Mutating a minibinder against a BsuPI domain protein

The target is an intracellular proteinase inhibitor BsuPI domain-containing protein from Bacillaceae.

Target sequence: MKKSLSFILCILLLAACGQEPSPNKGSDDKPVNIDKSTNRINDASLTSSLVQKNKVENDYLFVYTVENETAKPIKLTFNSGQTFDYILKDQAGKTIIQYSEGKSFIQVITEKELVKGAQLTHDIHLKDLEPGEYTLEAWLTAKGVKDDSRKKIQFKVD

Starting binder sequence: QPPYFYFKIDDELLEYFEEFQENLGDPEKPREIFEQMYEYLKEKGDDENVRRLEEFFYYYFNQ

In silico complex, binder last:
Amino acid sequence: MKKSLSFILCILLLAACGQEPSPNKGSDDKPVNIDKSTNRINDASLTSSLVQKNKVENDYLFVYTVENETAKPIKLTFNSGQTFDYILKDQAGKTIIQYSEGKSFIQVITEKELVKGAQLTHDIHLKDLEPGEYTLEAWLTAKGVKDDSRKKIQFKVD
Amino acid sequence: QPPYFYFKIDDELLEYFEEFQENLGDPEKPREIFEQMYEYLKEKGDDENVRRLEEFFYYYFNQ
């Protein structure tokens, strides 16, 4: 029911409720090195993990985390409300679930600076899977970082 | 030309946008999340993002 949605004026009234600052995580231990190898782009140094957590009944939980391990901030530009995606495939390679499928994403462009050591984290819930073996892959949708942020995990449902 | 809403965001505001995105079908939560975003930005003194958020609210709820 959206009967009160035409009352955009309500925005100016509600300045109550507590709020918490976001925790910051950072480290400045990295020494400056001159590297003899290729002059690769340091923005390729995003580190990602995709870890299965304890499941509850029919709910398989995964935590997808991306961290900036470089010495410099990385600018992340998201061109819609979608900040990440994932695909679940069965053993035959058939797509079972894609997070973005069938969703409408809000039309916003956001720019976030991910400082050294900072992380982005997403919980992934996969419910009511049939028994079998699966591959889950996740990535950030920020411009130009899909390959650097993608991570896969294989798991079994009994 | 279609409206494009641009925000330069910190961790907290990113979480609000993600939460809003995840709750688009809920009859009440999108409004509650917008109110929290608005309060956060006003307390922070981020007048430009407050103005942009007001425009975004109007667009979203009057489609």

All structures and effects on binding here are a prediction model's presumably reasonable guesses, not measurements.

Could you say whether, after L24->H, the binder attaches to the target better than before? Yes, it is predicted to attach better. In a binder loop, leucine rests against target I106. Histidine keeps that contact and adds a hydrogen bond to target S104 as the pose shifts. A ring that can both pack and hydrogen bond plausibly suits this partly polar spot. This design becomes the parent sequence, on which further mutations are made.

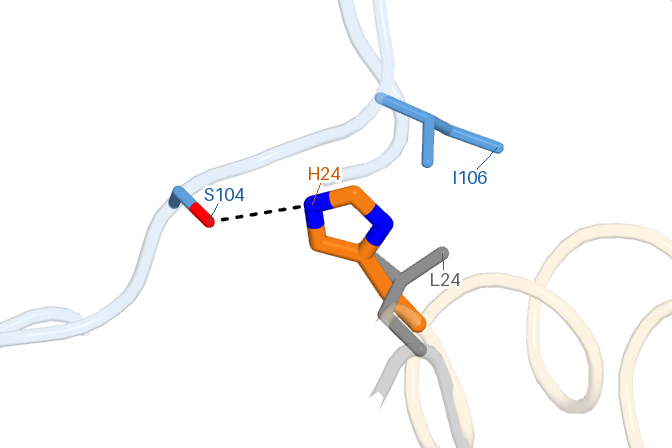
L24->H beside target S104 and I106, with the old side chain gray, the new one orange and target residues blue. Dashes in these pictures mark polar contacts in a single prediction; the text goes by what most predictions agree on, which may be fewer bonds.

True or false: relative to the parent sequence, E19->M + E32->M would favor binding. False; predicted binding is essentially unaffected. These positions, in the binder's first and second helices, make no lasting contact with the target as either glutamate or methionine, which probably explains the indifference. The parent sequence stays.

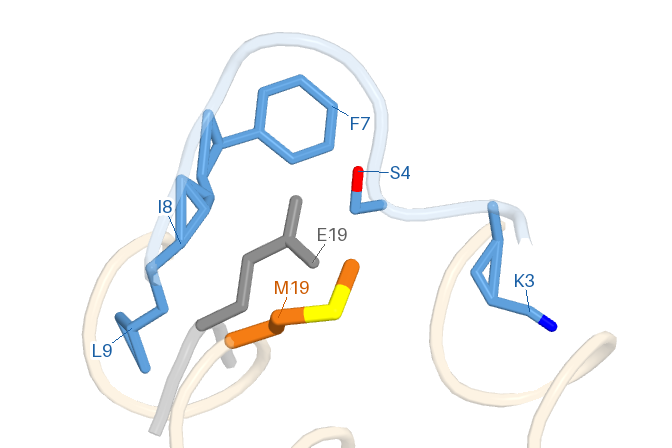
E19->M, shown with target K3, S4, F7, I8 and L9.

Would F17->Y + Y59->L be preferred for engaging the target? No, the parent sequence is predicted to bind far better and is kept. Its F17, in the first helix, lies against target V108 and T110, while Y59, in the third, grazes target Q107. The variant cannot be placed reliably, so its contacts are unknown. Burying a hydroxyl at position 17 could be costly, but either mutation may be responsible.

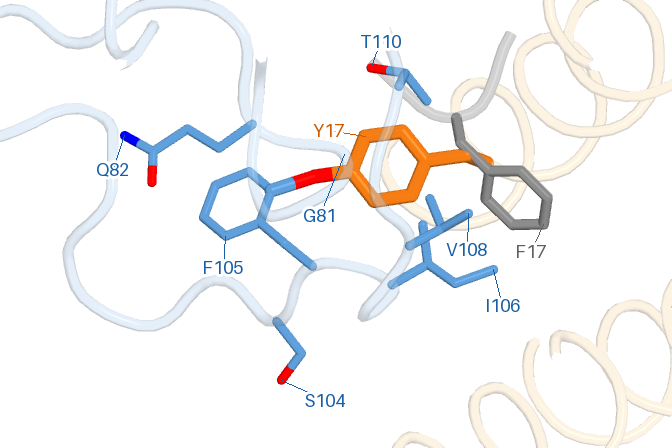
F17->Y, shown with target G81, I106, V108 and T110.

Can you tell whether F5->L + F17->G + E32->R gives the target a stronger partner? No, a far weaker one is predicted, with no dependable bound arrangement, and it is dropped. In the parent sequence, binder F5 pairs with target I109 through the backbone, and binder E32 has no steady contact. Glycine removes the ring that meets target V108 and T110 and tends to destabilize helices, so it is a natural suspect, though not tested alone.

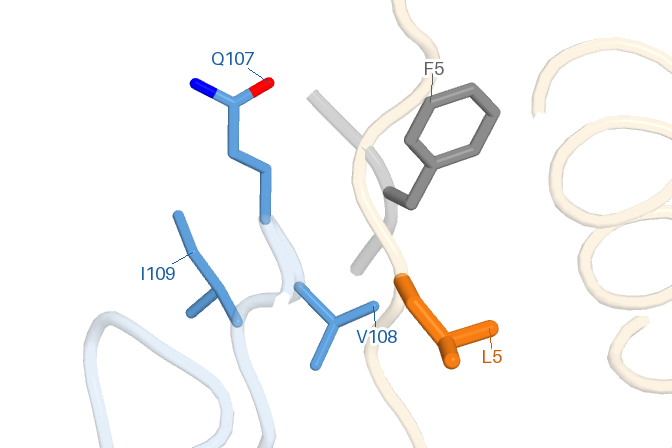
F5->L, shown with target Q107, V108 and I109.

Does F56->I strengthen or weaken the complex? It weakens the modelled complex greatly, so the parent sequence stands. F56 reaches from the binder's third helix to target V108, and with isoleucine the binder's placement becomes uncertain. Both residues are hydrophobic, which suggests that this position needs the reach or flat face of an aromatic ring.

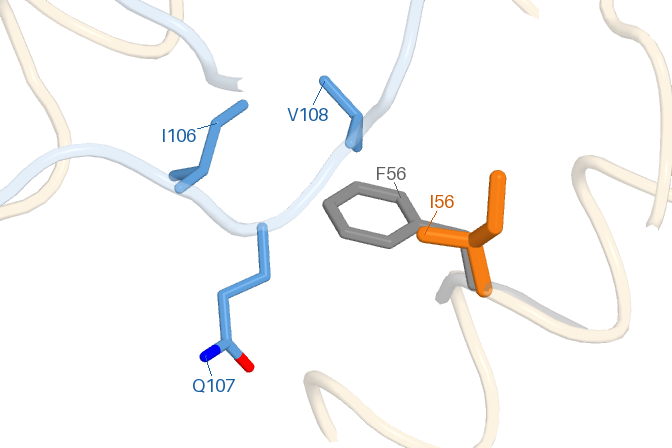
F56->I, shown with target I106, Q107 and V108.

Does I9->M + E19->R make the association less stable? Yes, far less stable in the prediction, and neither mutation is kept. In a binder loop, M9 retains isoleucine's contacts with target T110 and K112 and its backbone hydrogen bond to E111, and now also leans on E111. Binder R19 finds no steady partner. However, the pose moves, and binder F17 loses target V108 and T110. Perhaps a compact, branched residue at position 9 seats the binder better, although the arginine cannot be cleared of blame.

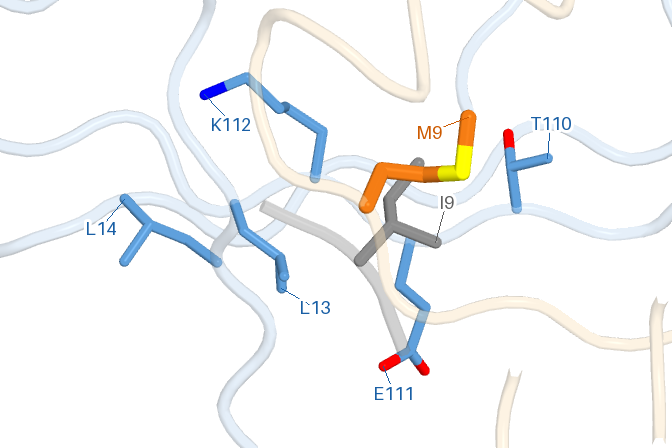
I9->M, shown with target T110, E111 and K112.

True or false: F7->M would favor binding relative to the parent sequence. False; it is expected to disfavor binding and is set aside. Either residue in this binder strand makes backbone hydrogen bonds to target I109 and E111. The pose shifts, but these contacts do not explain the loss. The stiffer phenylalanine may help hold the strand in place.

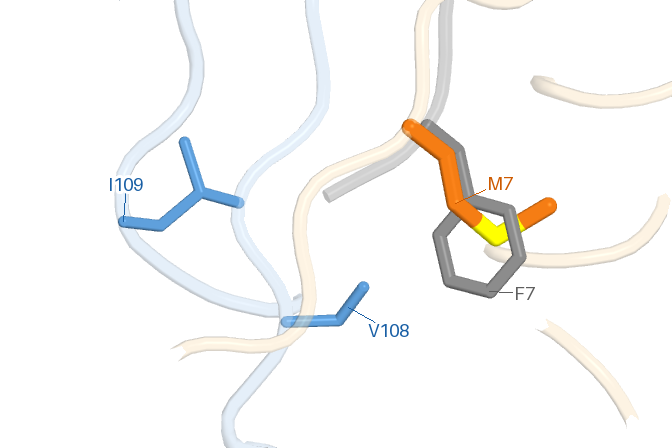
Binder F7->M, shown with target V108 and I109.

Would the F56->Y design be preferred over the parent sequence? Yes, it is predicted to bind better, and Y56 is carried forward. Tyrosine sits against target V108 as phenylalanine does, in an adjusted pose. Set beside the isoleucine result, this supports a need for an aromatic ring, though no new contact accounts for the benefit of the hydroxyl.

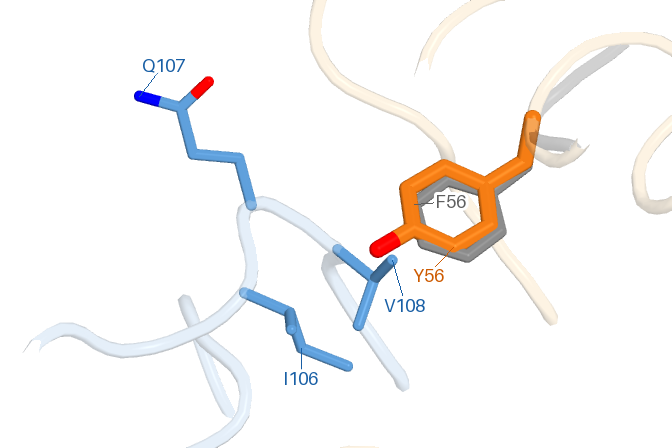
F56->Y, shown with target I106, Q107 and V108.

Could you judge whether L14->F + D47->Y + Y60->F gives the target a stronger partner? Yes, a stronger one is predicted, and all three mutations join the parent sequence. In the binder's first helix, L14 meets only target K112, whereas F14 also reaches target F78, T83 and L120. Positions 47 and 60, in the third helix, have no steady target contact before or after. As the binder resettles, its E18 gains a hydrogen bond to target H122 and its D11 loses packing against K112. Fuller coverage of a largely hydrophobic patch is a likely explanation, but F14 is not tested alone.

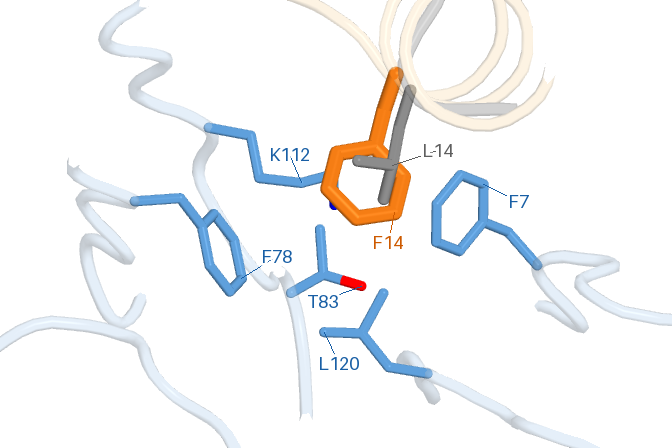
L14->F, shown with target F78, T83, K112 and L120.

Does Y6->R + H24->T strengthen or weaken the complex? It weakens the predicted complex and is not retained. On the binder strand, arginine keeps tyrosine's packing with target I109 and E111 and replaces the hydrogen bond to E111 with a salt bridge. The pose shifts, and the short T24 loses the bond to target S104 and only brushes I106. That loss seems the likelier cause.

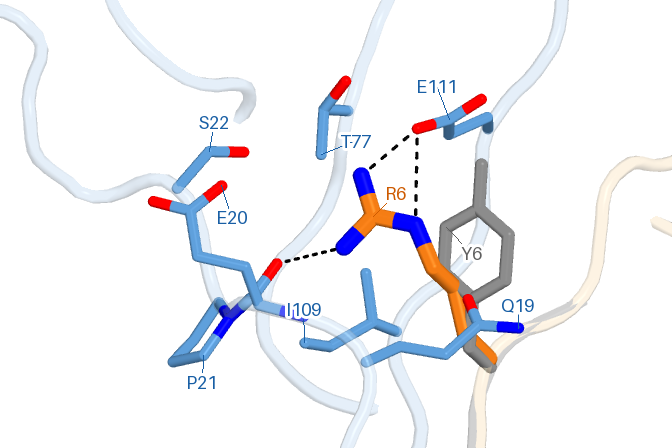
Y6->R, shown with target T77, I109 and E111.

Does Y6->K + H24->L + V50->L make the association more or less stable? Less stable, by prediction, so the parent sequence remains. Binder K6 keeps the packing with target I109 and E111 and forms a salt bridge to E111, while helix position 50 stays out of steady contact. Binder L24 touches target I106 but cannot replace histidine's bond to S104. In the altered pose, binder I9 also loses target K112, and binder Y59 loses a hydrogen bond to target Q107. Undoing the earlier histidine gain probably contributes.

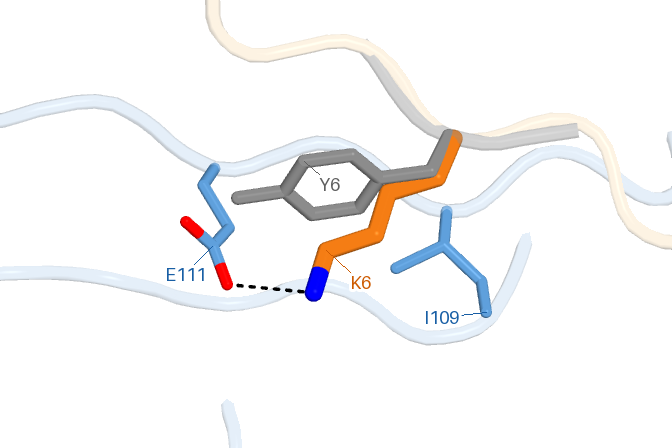
Y6->K, shown with target I109 and E111.

After Y6->H + F17->Y + H24->K, would you say the binder attaches better? No, it is predicted to attach far less well and is discarded. These mutations alter the binder's partners for target I109 and E111, V108 and T110, and S104 and I106, respectively, and no trustworthy structure shows what replaces those contacts. Both designs containing Y17 fare very poorly, which casts suspicion on its hydroxyl without isolating it.

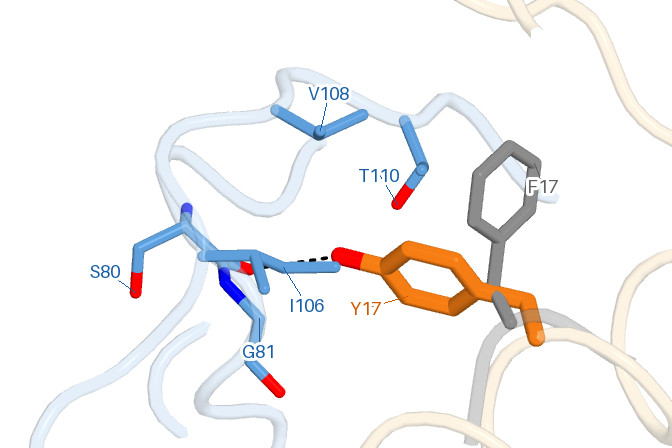
F17->Y, shown with target S80, G81, I106, V108 and T110.

True or false: I9->V + F20->L would favor binding. True, according to the prediction, and this becomes the parent sequence. Binder V9, still compact and branched, preserves the contacts with target T110, E111 and K112, and L20 in the first helix still meets target I106. The pose adjusts, bringing binder Y56 and Y59 against target Q107 while binder E18 gives up target H122. Smaller side chains may let the binder settle more snugly, though neither mutation can claim the credit alone.

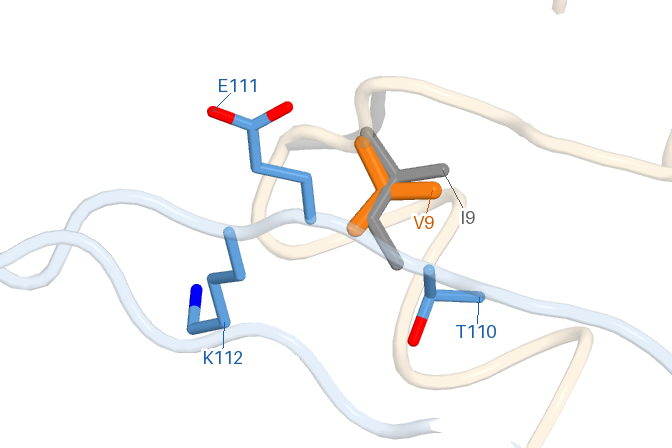
I9->V, shown with target T110, E111 and K112.

Would Y6->K alone be preferred over the parent sequence? No; neither is predicted to bind better, and Y6 stays. Lysine still lies along target I109 and E111, trading a hydrogen bond for a salt bridge to E111, while binder K8 loses its contact there. Pairing charges often gains little because both must shed water. This tolerance hints that the earlier losses with K6 or R6 come from the accompanying mutations.

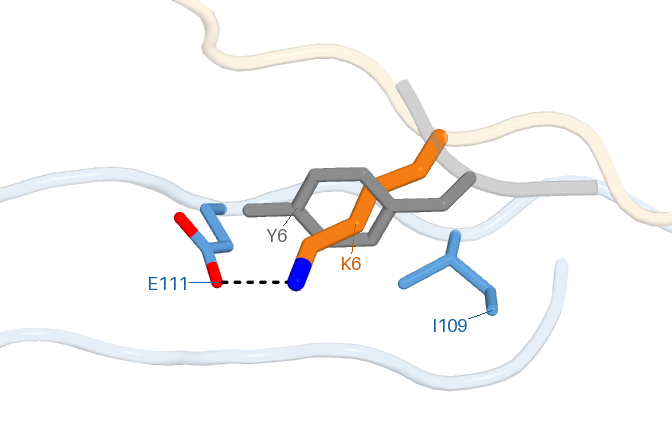
Y6->K, shown with target I109 and E111.

Can you work out whether Y4->R + F14->W gives the target a stronger partner? No, the computed partner is about equivalent and is not adopted. Binder loop position 4 contacts target I109 either way. W14 keeps target F78, T83 and K112 and adds L120, which F14 no longer reaches in this parent sequence. Meanwhile, binder E18 loses its bond to target T83, and binder Y56 and Y59 lose their packing with target Q107. Gains and losses may cancel.

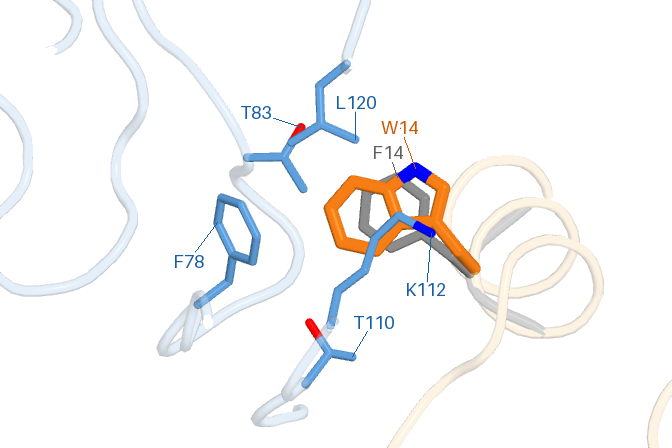
F14->W, shown with target F78, T83, K112 and L120.

Does D11->E strengthen or weaken the complex? It does neither in the model, so D11 remains. Either acid in the binder's first helix forms a salt bridge with target K112. The pose moves and binder Y56 slips off target Q107, but the charge pairing apparently accommodates the extra length.

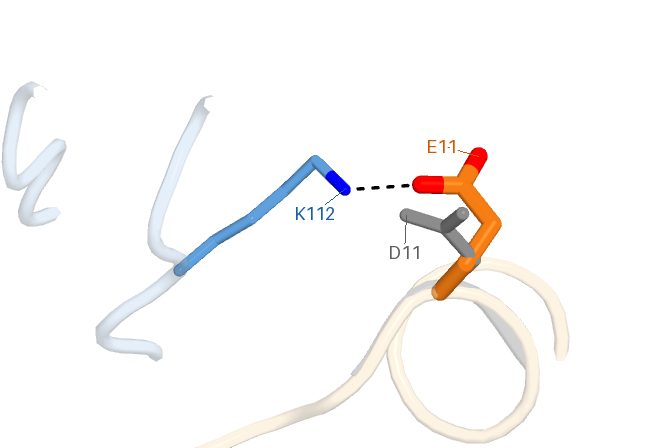
D11->E, shown with target K112.

Does E18->D make the association less stable? No, predicted stability is about the same, and the parent sequence is unchanged. Glutamate in the binder's first helix hydrogen bonds to target T83, which the shorter aspartate scarcely reaches. In the shifted pose, binder P2 picks up target Q107. Either the hydrogen bond matters little or the new contact offsets it.

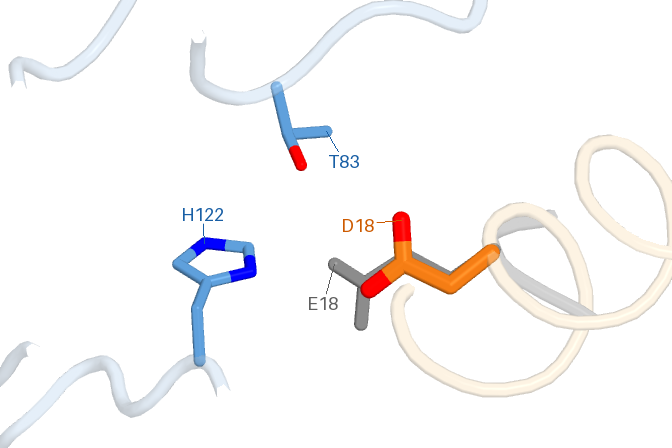
E18->D, shown with target T83 and H122.

The best design overall carries I9->V + L14->F + F20->L + L24->H + D47->Y + F56->Y + Y60->F. It is predicted to bind far better than the starting design, with a confidently modelled interface.

Final binder sequence: QPPYFYFKVDDELFEYFEELQENHGDPEKPREIFEQMYEYLKEKGDYENVRRLEEYFYYFFNQ

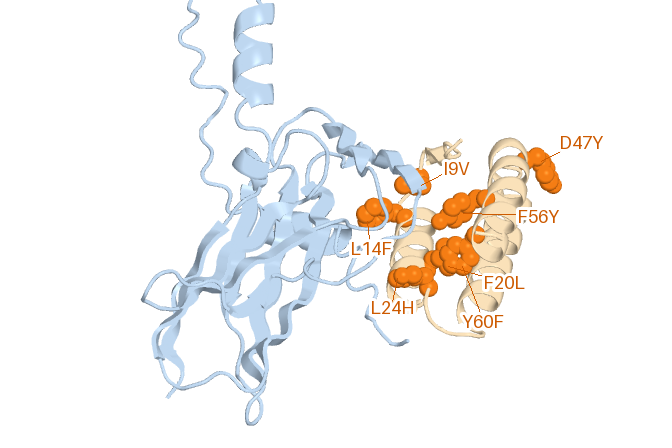
The final complex, with the target pale blue, the binder pale orange and side chains that differ from the start as orange spheres.

What, then, does this target want? The predictions favor a binder whose residues 5, 7 and 9 pair through the backbone with target I109 and E111, with hydrophobic side chains covering target I106, V108 and T110. On the binder, that means phenylalanine at 7 and 17, an aromatic ring at 56, preferably tyrosine, and compact valine at 9 together with leucine at 20. An aromatic residue at 14 appears to suit the patch around target F78. Among polar contacts, histidine at 24 is favored for reaching both target S104 and I106, and either acid at 11 serves target K112. Binder Q21, never varied, bonds to the backbone of target S104 and I106, while binder Y59 bonds to target Q107.

The predictions argue against isoleucine at 56 and methionine at 7 and, less certainly because those mutations come in combinations, against replacing F17 or putting methionine at 9. They also favor keeping H24, and offer no reward for a new salt bridge from position 6 to target E111.